The target was an HTH LytTR-type domain-containing protein.

Target sequence: MILQNHFWGYINVKIFICNKMSEIISKTKLEINEFNQDKIMYIQAKKNYIYIKRVDNNVLIIKQTLEKIERDLENKKFIKTHKSFLVNCTCILNYSKKTCCVTLTSGEKIPVSRRQKGCVLDLASNSSIAIT

Starting minibinder sequence: EDGELDPDYYVIEIDYHPKRKIHRITITINYREDGKPREIRIIWEIDINNDDDVKDVEEDVRELLRKLFPKRERDEIVKHLRRAVNIARELQ

Modelled complex:
Amino acid sequence: MILQNHFWGYINVKIFICNKMSEIISKTKLEINEFNQDKIMYIQAKKNYIYIKRVDNNVLIIKQTLEKIERDLENKKFIKTHKSFLVNCTCILNYSKKTCCVTLTSGEKIPVSRRQKGCVLDLASNSSIAIT
Amino acid sequence: EDGELDPDYYVIEIDYHPKRKIHRITITINYREDGKPREIRIIWEIDINNDDDVKDVEEDVRELLRKLFPKRERDEIVKHLRRAVNIARELQ
Repeated sequence: MILQNHFWGYINVKIFICNKMSEIISKTKLEINEFNQDKIMYIQAKKNYIYIKRVDNNVLIIKQTLEKIERDLENKKFIKTHKSFLVNCTCILNYSKKTCCVTLTSGEKIPVSRRQKGCVLDLASNSSIAIT
Repeated sequence: EDGELDPDYYVIEIDYHPKRKIHRITITINYREDGKPREIRIIWEIDINNDDDVKDVEEDVRELLRKLFPKRERDEIVKHLRRAVNIARELQ
């Protein structure tokens, strides 16, 4: 674990709750790298929130716009399949023309809008993504 | 419609960034869905001394978790969030 200067300041409150018990556990916080892009399967915008679905099935929710998140992502690791979806290219198994969806390594199906169809087809032509 | 799951445990954290003069609230909830462990984590950056900002976080907790947890569990999380905010305010 890498010890960092405490970027998040002088006051750290941590309350652990299990079966209606609670206690203050720590006044010091070690930084966790929550934005490791290789661990992200896809990102979905819902209203004012961004849902980040990780490959381990954990979900991170941030009150942000998809536009802001898209600017922070590394180029070419994610493809926008829909106005509300950014998908990790390495997690795409196939694209179905019939259903207009990509299927991810999790088995989840993510919609591909008509506007983004060309980009998905271009990605598939340069990778191992099956077109069905 | 309200979810029927129960949290196994959850953690509420409040940190302060003195240069940015902003607080970060993180709620991490560990639960099970179809017998499988799941984690959801929600992060806000607000001023905890602004009651409207805190109220907005409370409303977000209730809305975001509505499809996962019943009202009684969401109310418990909000209660503990208020407790965490009060402690953080006292430590300032």

All structures and binding effects described here were computed, and none was measured.

## Mutant 1: positions 39 and 91

With glutamine in place of Glu39 and serine in place of Leu91, the binder was predicted to rank above the starting design. Gln39 kept the glutamate's backbone hydrogen bonds to target Asn58 and Val59. Ser91, in the second helix, gave up the leucine's packing against target Ile11 and only grazed Asn12. These contacts did not explain the gain, and neither swap could be credited alone. The mutant became the incumbent, the design to beat.

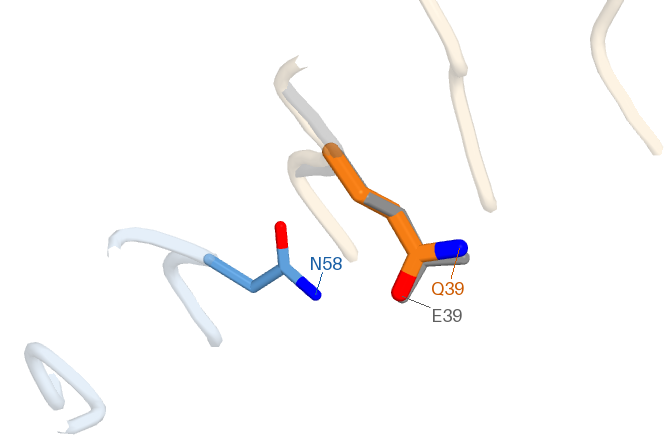
Glutamine (orange) in place of binder Glu39 (gray), with target Asn58 in blue. These views use one predicted model apiece and draw its polar contacts as dashes; the description keeps to bonds found in a majority of the models.

## Mutant 2: position 39

Modeling suggested that, with tryptophan in place of Gln39, the binder gained affinity. This third-strand residue kept its contacts with target Asn58 and Val59 and now also lay against Arg54. An indole ring offers a broad face to an arginine, which may have outweighed the loss of a salt bridge between binder Glu63 and target Lys47. Trp39 was carried forward.

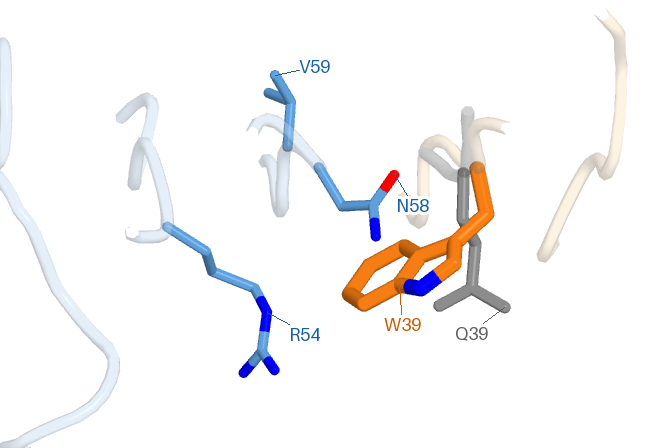
Tryptophan in place of binder Gln39, with target Arg54, Asn58 and Val59.

## Mutant 3: position 15

With glutamate in place of Asp15, the modeled binder appeared to match the incumbent. Both side chains reached from the first strand to target Ile11, so the extra methylene changed neither charge nor partner. Asp15 stayed.

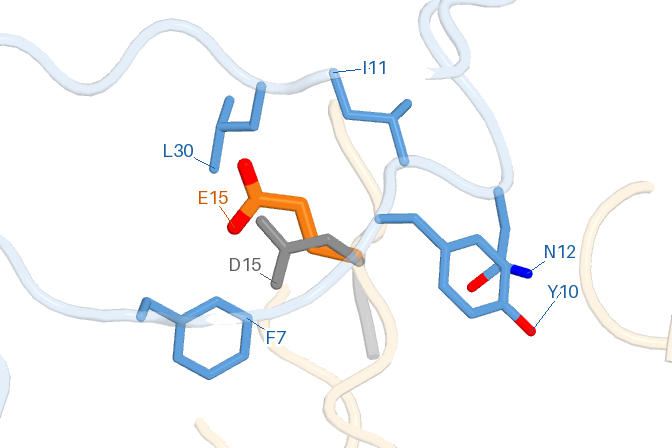
Glutamate in place of binder Asp15, near target Tyr10, Ile11 and Asn12.

## Mutant 4: positions 38, 40 and 83

Once histidine stood in place of Arg38, lysine in place of Ile40 and glutamine in place of Arg83, the binder was expected to grip far more loosely than the incumbent. The original residues had rested against target Asn57, Ile61 and Ile24, respectively. The mutant could not be placed reliably, so its contacts were unknown. A charge beside the hydrophobic target Ile61 was a plausible cause, though not an isolated one. All three swaps were dropped.

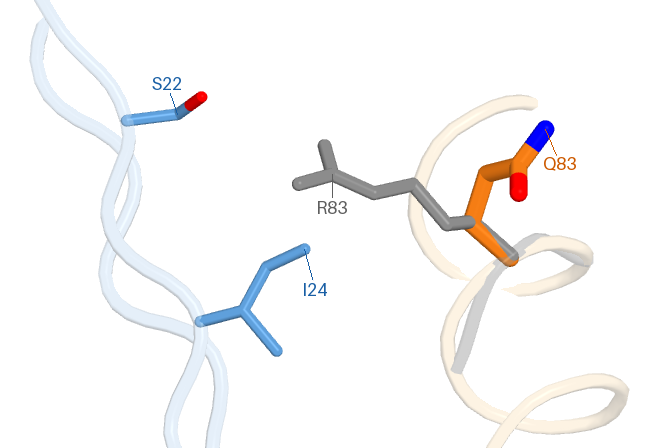
Glutamine in place of binder Arg83, laid onto the earlier pose beside target Ser22 and Ile24.

## Mutant 5: positions 38, 41 and 42

Relative to the incumbent, proline in place of Arg38, asparagine in place of Arg41 and lysine in place of Ile42 made the predicted interaction far weaker. Arg38 had touched target Asn57, Arg41 had paired its backbone with target Val59 and Ile61, and Ile42 had leaned on that same isoleucine. No dependable arrangement emerged for the mutant. Proline might have distorted the strand, or lysine spoiled its nonpolar packing. The incumbent stood.

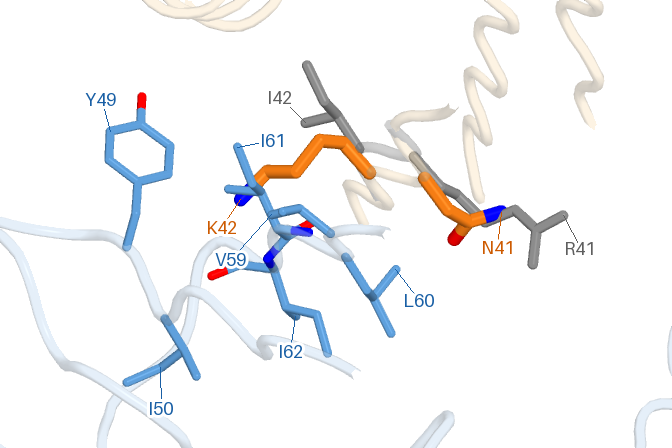
Asparagine and lysine in place of binder Arg41 and Ile42, laid onto the earlier pose near target Val59, Leu60 and Ile61.

## Mutant 6: position 83

On this prediction, lysine in place of Arg83 made binding essentially no different. The arginine had lain against target Ile24, whereas the lysine met Ile15. Either long, positively charged side chain could presumably lend its hydrocarbon stem to an isoleucine. Arg83 was retained.

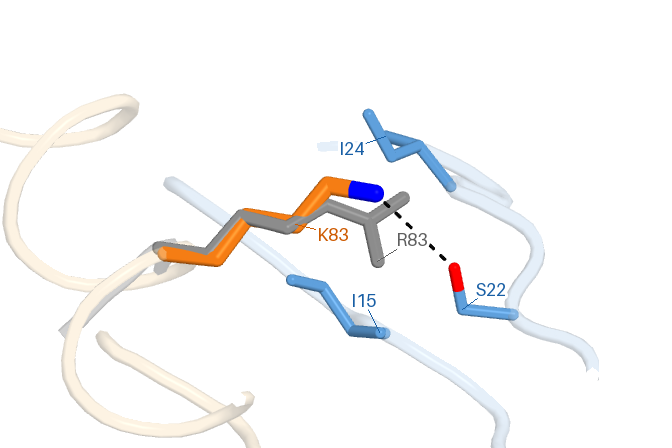
Lysine in place of binder Arg83, with target Ile15, Ser22 and Ile24.

## Mutant 7: positions 15, 41 and 44

With glutamine in place of Asp15, glutamate in place of Arg41 and valine in place of Trp44, the binder ranked above the incumbent in predicted binding. Gln15 still touched target Ile11. Despite the reversed charge, Glu41 preserved the backbone bonds to target Val59 and Ile61 and the packing against Leu60.

Val44 met target Tyr49 as well as the tryptophan's partner, Lys63, while binder Leu64 gained contact with target Tyr51 and Ile61. A small, strand-favoring valine may have let this region settle together, but the credit belonged to the set. All three swaps entered the incumbent.

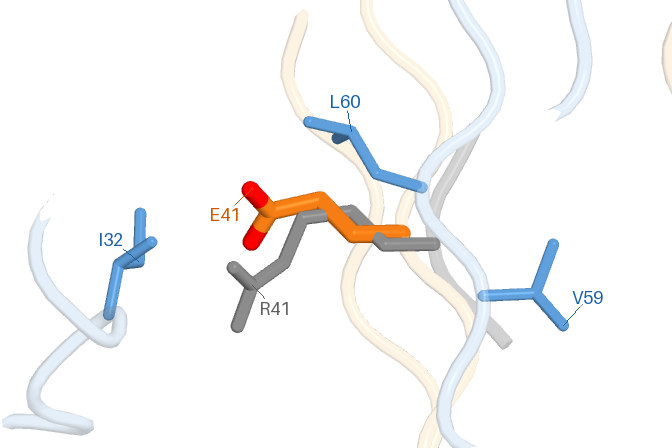
Glutamate in place of binder Arg41, with target Ile32, Val59 and Leu60.

## Mutant 8: position 14

Modeling suggested that the binder retained its affinity with valine in place of Ile14. The shorter side chain no longer pressed against target Val13, but the backbone hydrogen bonds to Asn12 and Val13 survived. Strand pairing seemed to matter more here than one methyl group. The swap was not adopted.

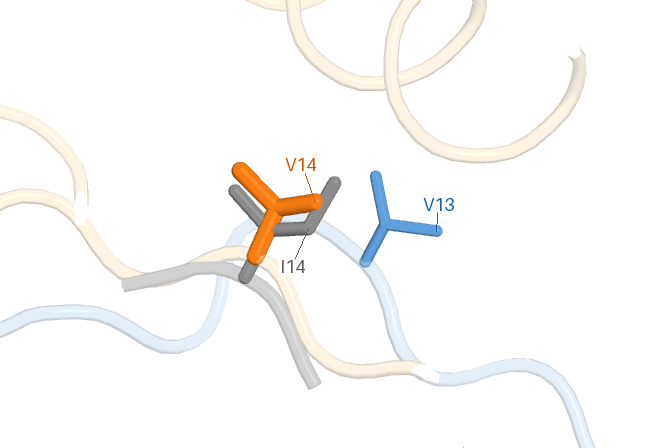
Valine in place of binder Ile14, beside target Val13.

## Mutant 9: positions 10 and 64

With asparagine in place of Tyr10 and methionine in place of Leu64, the binder appeared to equal the incumbent in computed affinity, although it docked differently. Binder Tyr10 had paired with and lain against target Ile17, whereas Asn10 bonded to the backbone of target Trp8 and Asn12 and touched Ile11. Met64 kept target Tyr49 and Ile61 but lost Tyr51. A similar outcome thus concealed a different interface. Neither swap was kept.

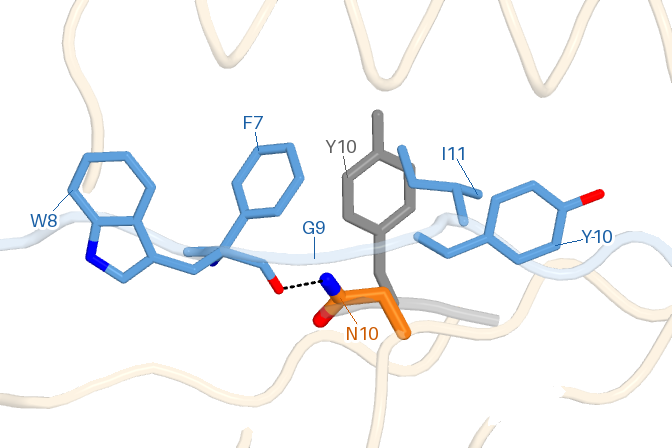
Asparagine in place of binder Tyr10, with the old binder laid onto the new pose near target Trp8 and Ile11.

## Mutant 10: positions 22, 64 and 73

Given tyrosine in place of Ile22, tyrosine in place of Leu64 and methionine in place of Glu73, the binder was predicted to hold the target far more loosely. Target Trp8 lost its packing with binder positions 17, 22 and 24. Tyr64 reached target Tyr49 and Tyr51 but no longer Ile61, and position 73 only brushed target Asn19, as before. The bulky rings may have fitted poorly where aliphatic side chains had sat, though the blame could not be divided. The mutant was discarded.

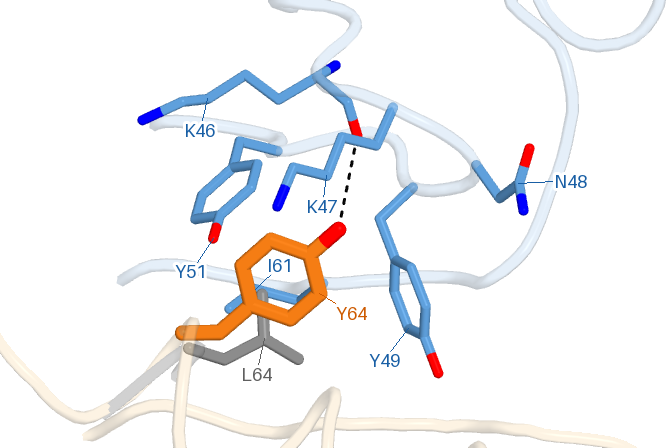
Tyrosine in place of binder Leu64, near target Tyr49, Tyr51 and Ile61.

## Mutant 11: position 22

Relative to the incumbent, leucine in place of Ile22 made the modeled interaction neither stronger nor weaker. Leucine only skimmed target Trp8, against which isoleucine had packed. Loosening this one contact therefore seemed insufficient to explain the previous mutant's large decline. Ile22 remained.

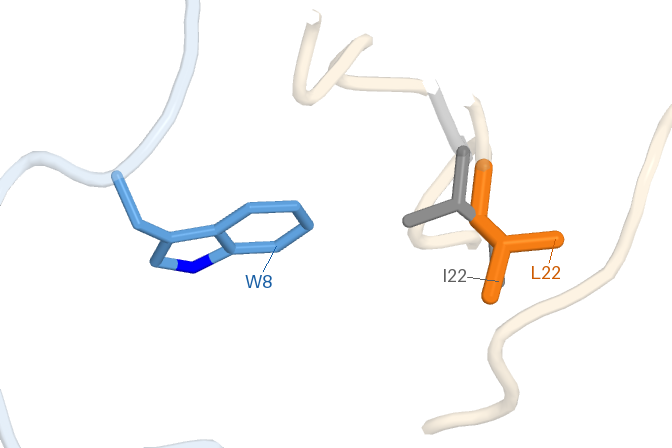
Leucine in place of binder Ile22, beside target Trp8.

## Mutant 12: positions 83 and 88

Glutamate in place of Arg83 and valine in place of Ala88 made predicted binding far weaker. Glu83 scarcely reached target Ile15, on which the arginine had rested. Val88 pressed against target Asn12 and Val13, which alanine had hardly approached, and binder Ile12 lost contact with target Ile17. The shorter, oppositely charged residue at 83 or crowding at 88 could have been responsible. Both swaps were rejected.

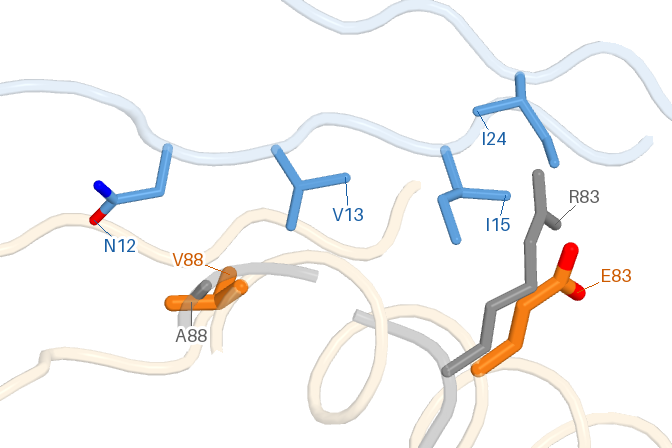
Valine and glutamate in place of binder Ala88 and Arg83, with target Asn12, Val13, Ile15 and Ile24.

## Mutant 13: positions 42, 43 and 63

With valine in place of Ile42, threonine in place of Ile43 and tyrosine in place of Glu63, the binder was predicted to rank far below the incumbent. Val42 still touched target Ile61. Thr43 kept the backbone bonds to target Ile61 and Lys63 but lost the packing against Leu60. Tyr63 hydrogen-bonded to target Lys47, whereas the glutamate had lacked a steady partner. The new bond apparently could not offset thinner hydrophobic cover along the third strand, and the incumbent stood.

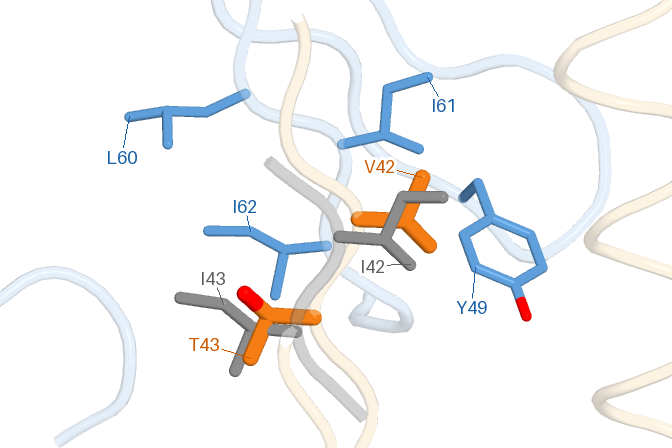
Threonine and valine in place of binder Ile43 and Ile42, with target Tyr49, Leu60, Ile61 and Ile62.

## Mutant 14: positions 22 and 40

Modeling suggested that, with valine in place of Ile22 and arginine in place of Ile40, the binder lost much of its affinity. Ile22 had contacted target Trp8, and Ile40 target Val59 and Ile61, but the mutant yielded no trustworthy structure for comparison. As in mutant 4, a charge at position 40 accompanied a steep fall, hinting that this patch needed a nonpolar partner, although neither mutant isolated the position. Nothing was carried forward.

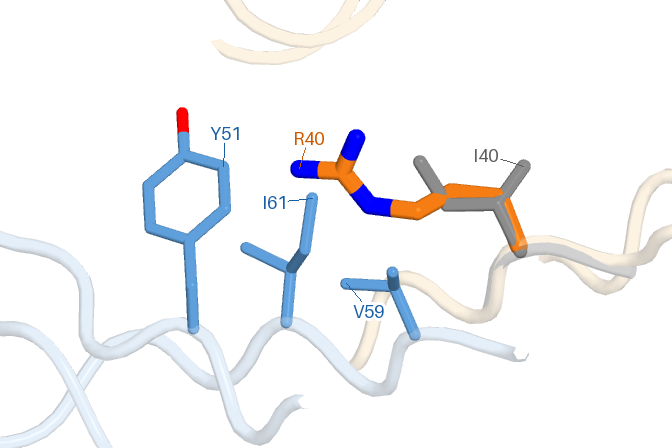
Arginine in place of binder Ile40, laid onto the earlier pose near target Tyr51, Val59 and Ile61.

## Mutant 15: positions 11, 12 and 15

With tyrosine in place of Val11, glutamate in place of Ile12 and tyrosine in place of Gln15, the modeled binder appeared to underperform the incumbent. Tyr11 still met target Lys14 and Phe16, but Glu12 lost both the backbone bond to target Ile15 and the packing against Ile17, and Tyr15 left target Ile11. The binder shifted, shedding further backbone bonds at its positions 14 and 16. Frayed pairing of the first strand was the likely cost, and the swaps were set aside.

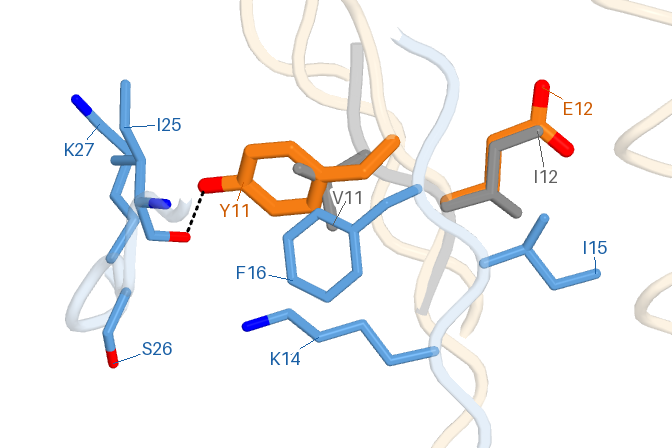
Tyrosine and glutamate in place of binder Val11 and Ile12, with the old binder laid onto the new pose near target Lys14, Ile15 and Phe16.

## Mutant 16: positions 10 and 13

Once phenylalanine stood in place of Tyr10 and lysine in place of Glu13, the binder was expected to grip about as tightly as the incumbent. The binder moved, and position 10 exchanged backbone pairing with target Ile17 for pairing with Asn12 and Lys14. Position 13 left target Ile11 and Lys14 for Phe16. This target strand seemed to accept more than one alignment. The incumbent was unchanged.

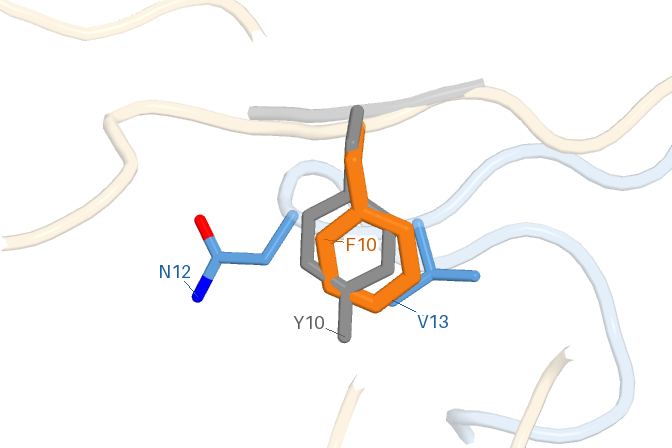
Phenylalanine in place of binder Tyr10, with the old binder laid onto the new pose beside target Asn12 and Val13.

## Mutant 17: position 43

Relative to the incumbent, threonine in place of Ile43 made the computed interaction weaker. Again the backbone bonds to target Ile61 and Lys63 held while the side chain lost Leu60, and a new contact between that leucine and binder Trp39 did not compensate. Threonine branches like isoleucine but is smaller and polar, so hydrophobic bulk probably mattered. The decline was milder than in mutant 13, implying that the accompanying swaps there had added to the damage. Ile43 stayed.

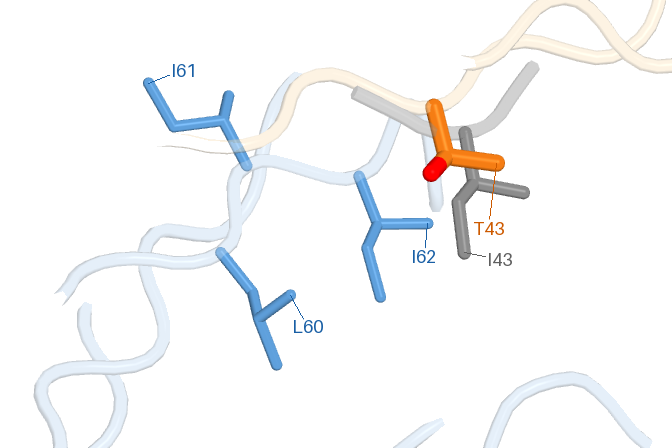
Threonine in place of binder Ile43, with target Leu60, Ile61 and Ile62.

## Mutant 18: position 64

On this prediction, isoleucine in place of Leu64 made binding stronger. From the first helix, Ile64 kept target Tyr49 and Ile61 but released Tyr51. In the second helix, binder Arg83 gained a hydrogen bond to target Ser22, and binder Ile87 gained packing against target Ile24. Since the local contacts alone did not explain the improvement, the altered branching may have helped the helices seat better. The swap was kept.

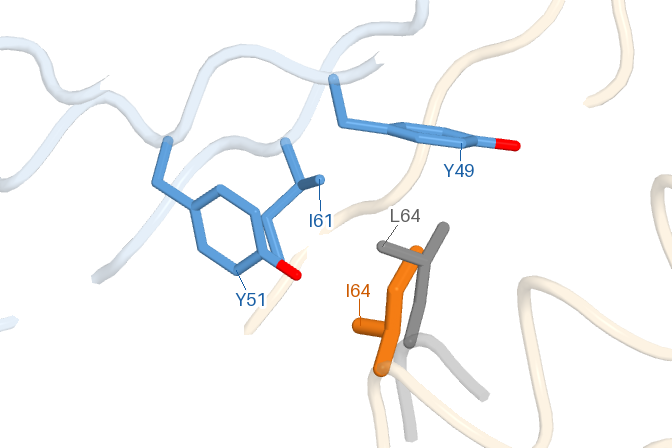
Isoleucine in place of binder Leu64, with target Tyr49, Tyr51 and Ile61.

## What the predictions favored

Mutant 18 was the best design overall, predicted to bind far better than the start. It carried Gln15, Trp39, Glu41, Val44, Ile64 and Ser91.

Final sequence: EDGELDPDYYVIEIQYHPKRKIHRITITINYREDGKPRWIEIIVEIDINNDDDVKDVEEDVREILRKLFPKRERDEIVKHLRRAVNIARESQ

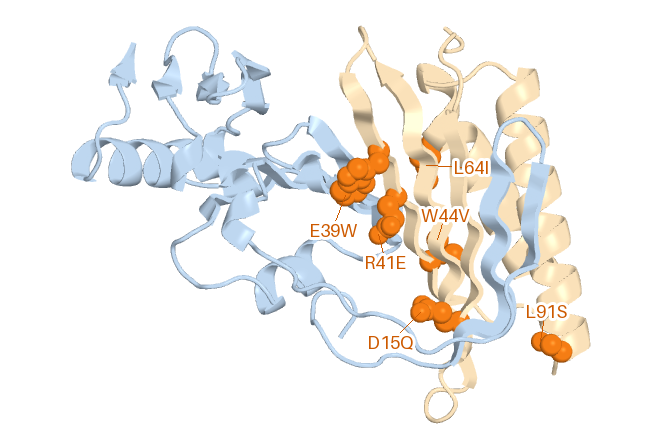
The final complex, with the target pale blue, the binder pale orange and side chains that differ from the start as orange spheres.

The predictions favored a binder that paired backbones along two target strands: binder residues 10 to 16 with target Tyr10 to Ile17, and binder residues 39 to 43 with target Asn58 to Lys63. Hydrophobic side chains supported that pairing. The clearest preferences, each tested alone, were tryptophan at 39 against target Arg54, isoleucine at 43 against target Leu60, and isoleucine at 64 against target Tyr49 and Ile61. Combined swaps suggested, less firmly, nonpolar residues at binder positions 12, 40 and 42, valine at 44 and a small residue at 88. Position 83 accepted arginine or lysine, and positions 14, 15 and 22 tolerated conservative changes.

The predictions disfavored threonine at binder position 43. On the evidence of combined swaps, they also argued for avoiding charges at 12, 40 and 42, an acid at 83, proline in the third strand, and tyrosines together at 22 and 64.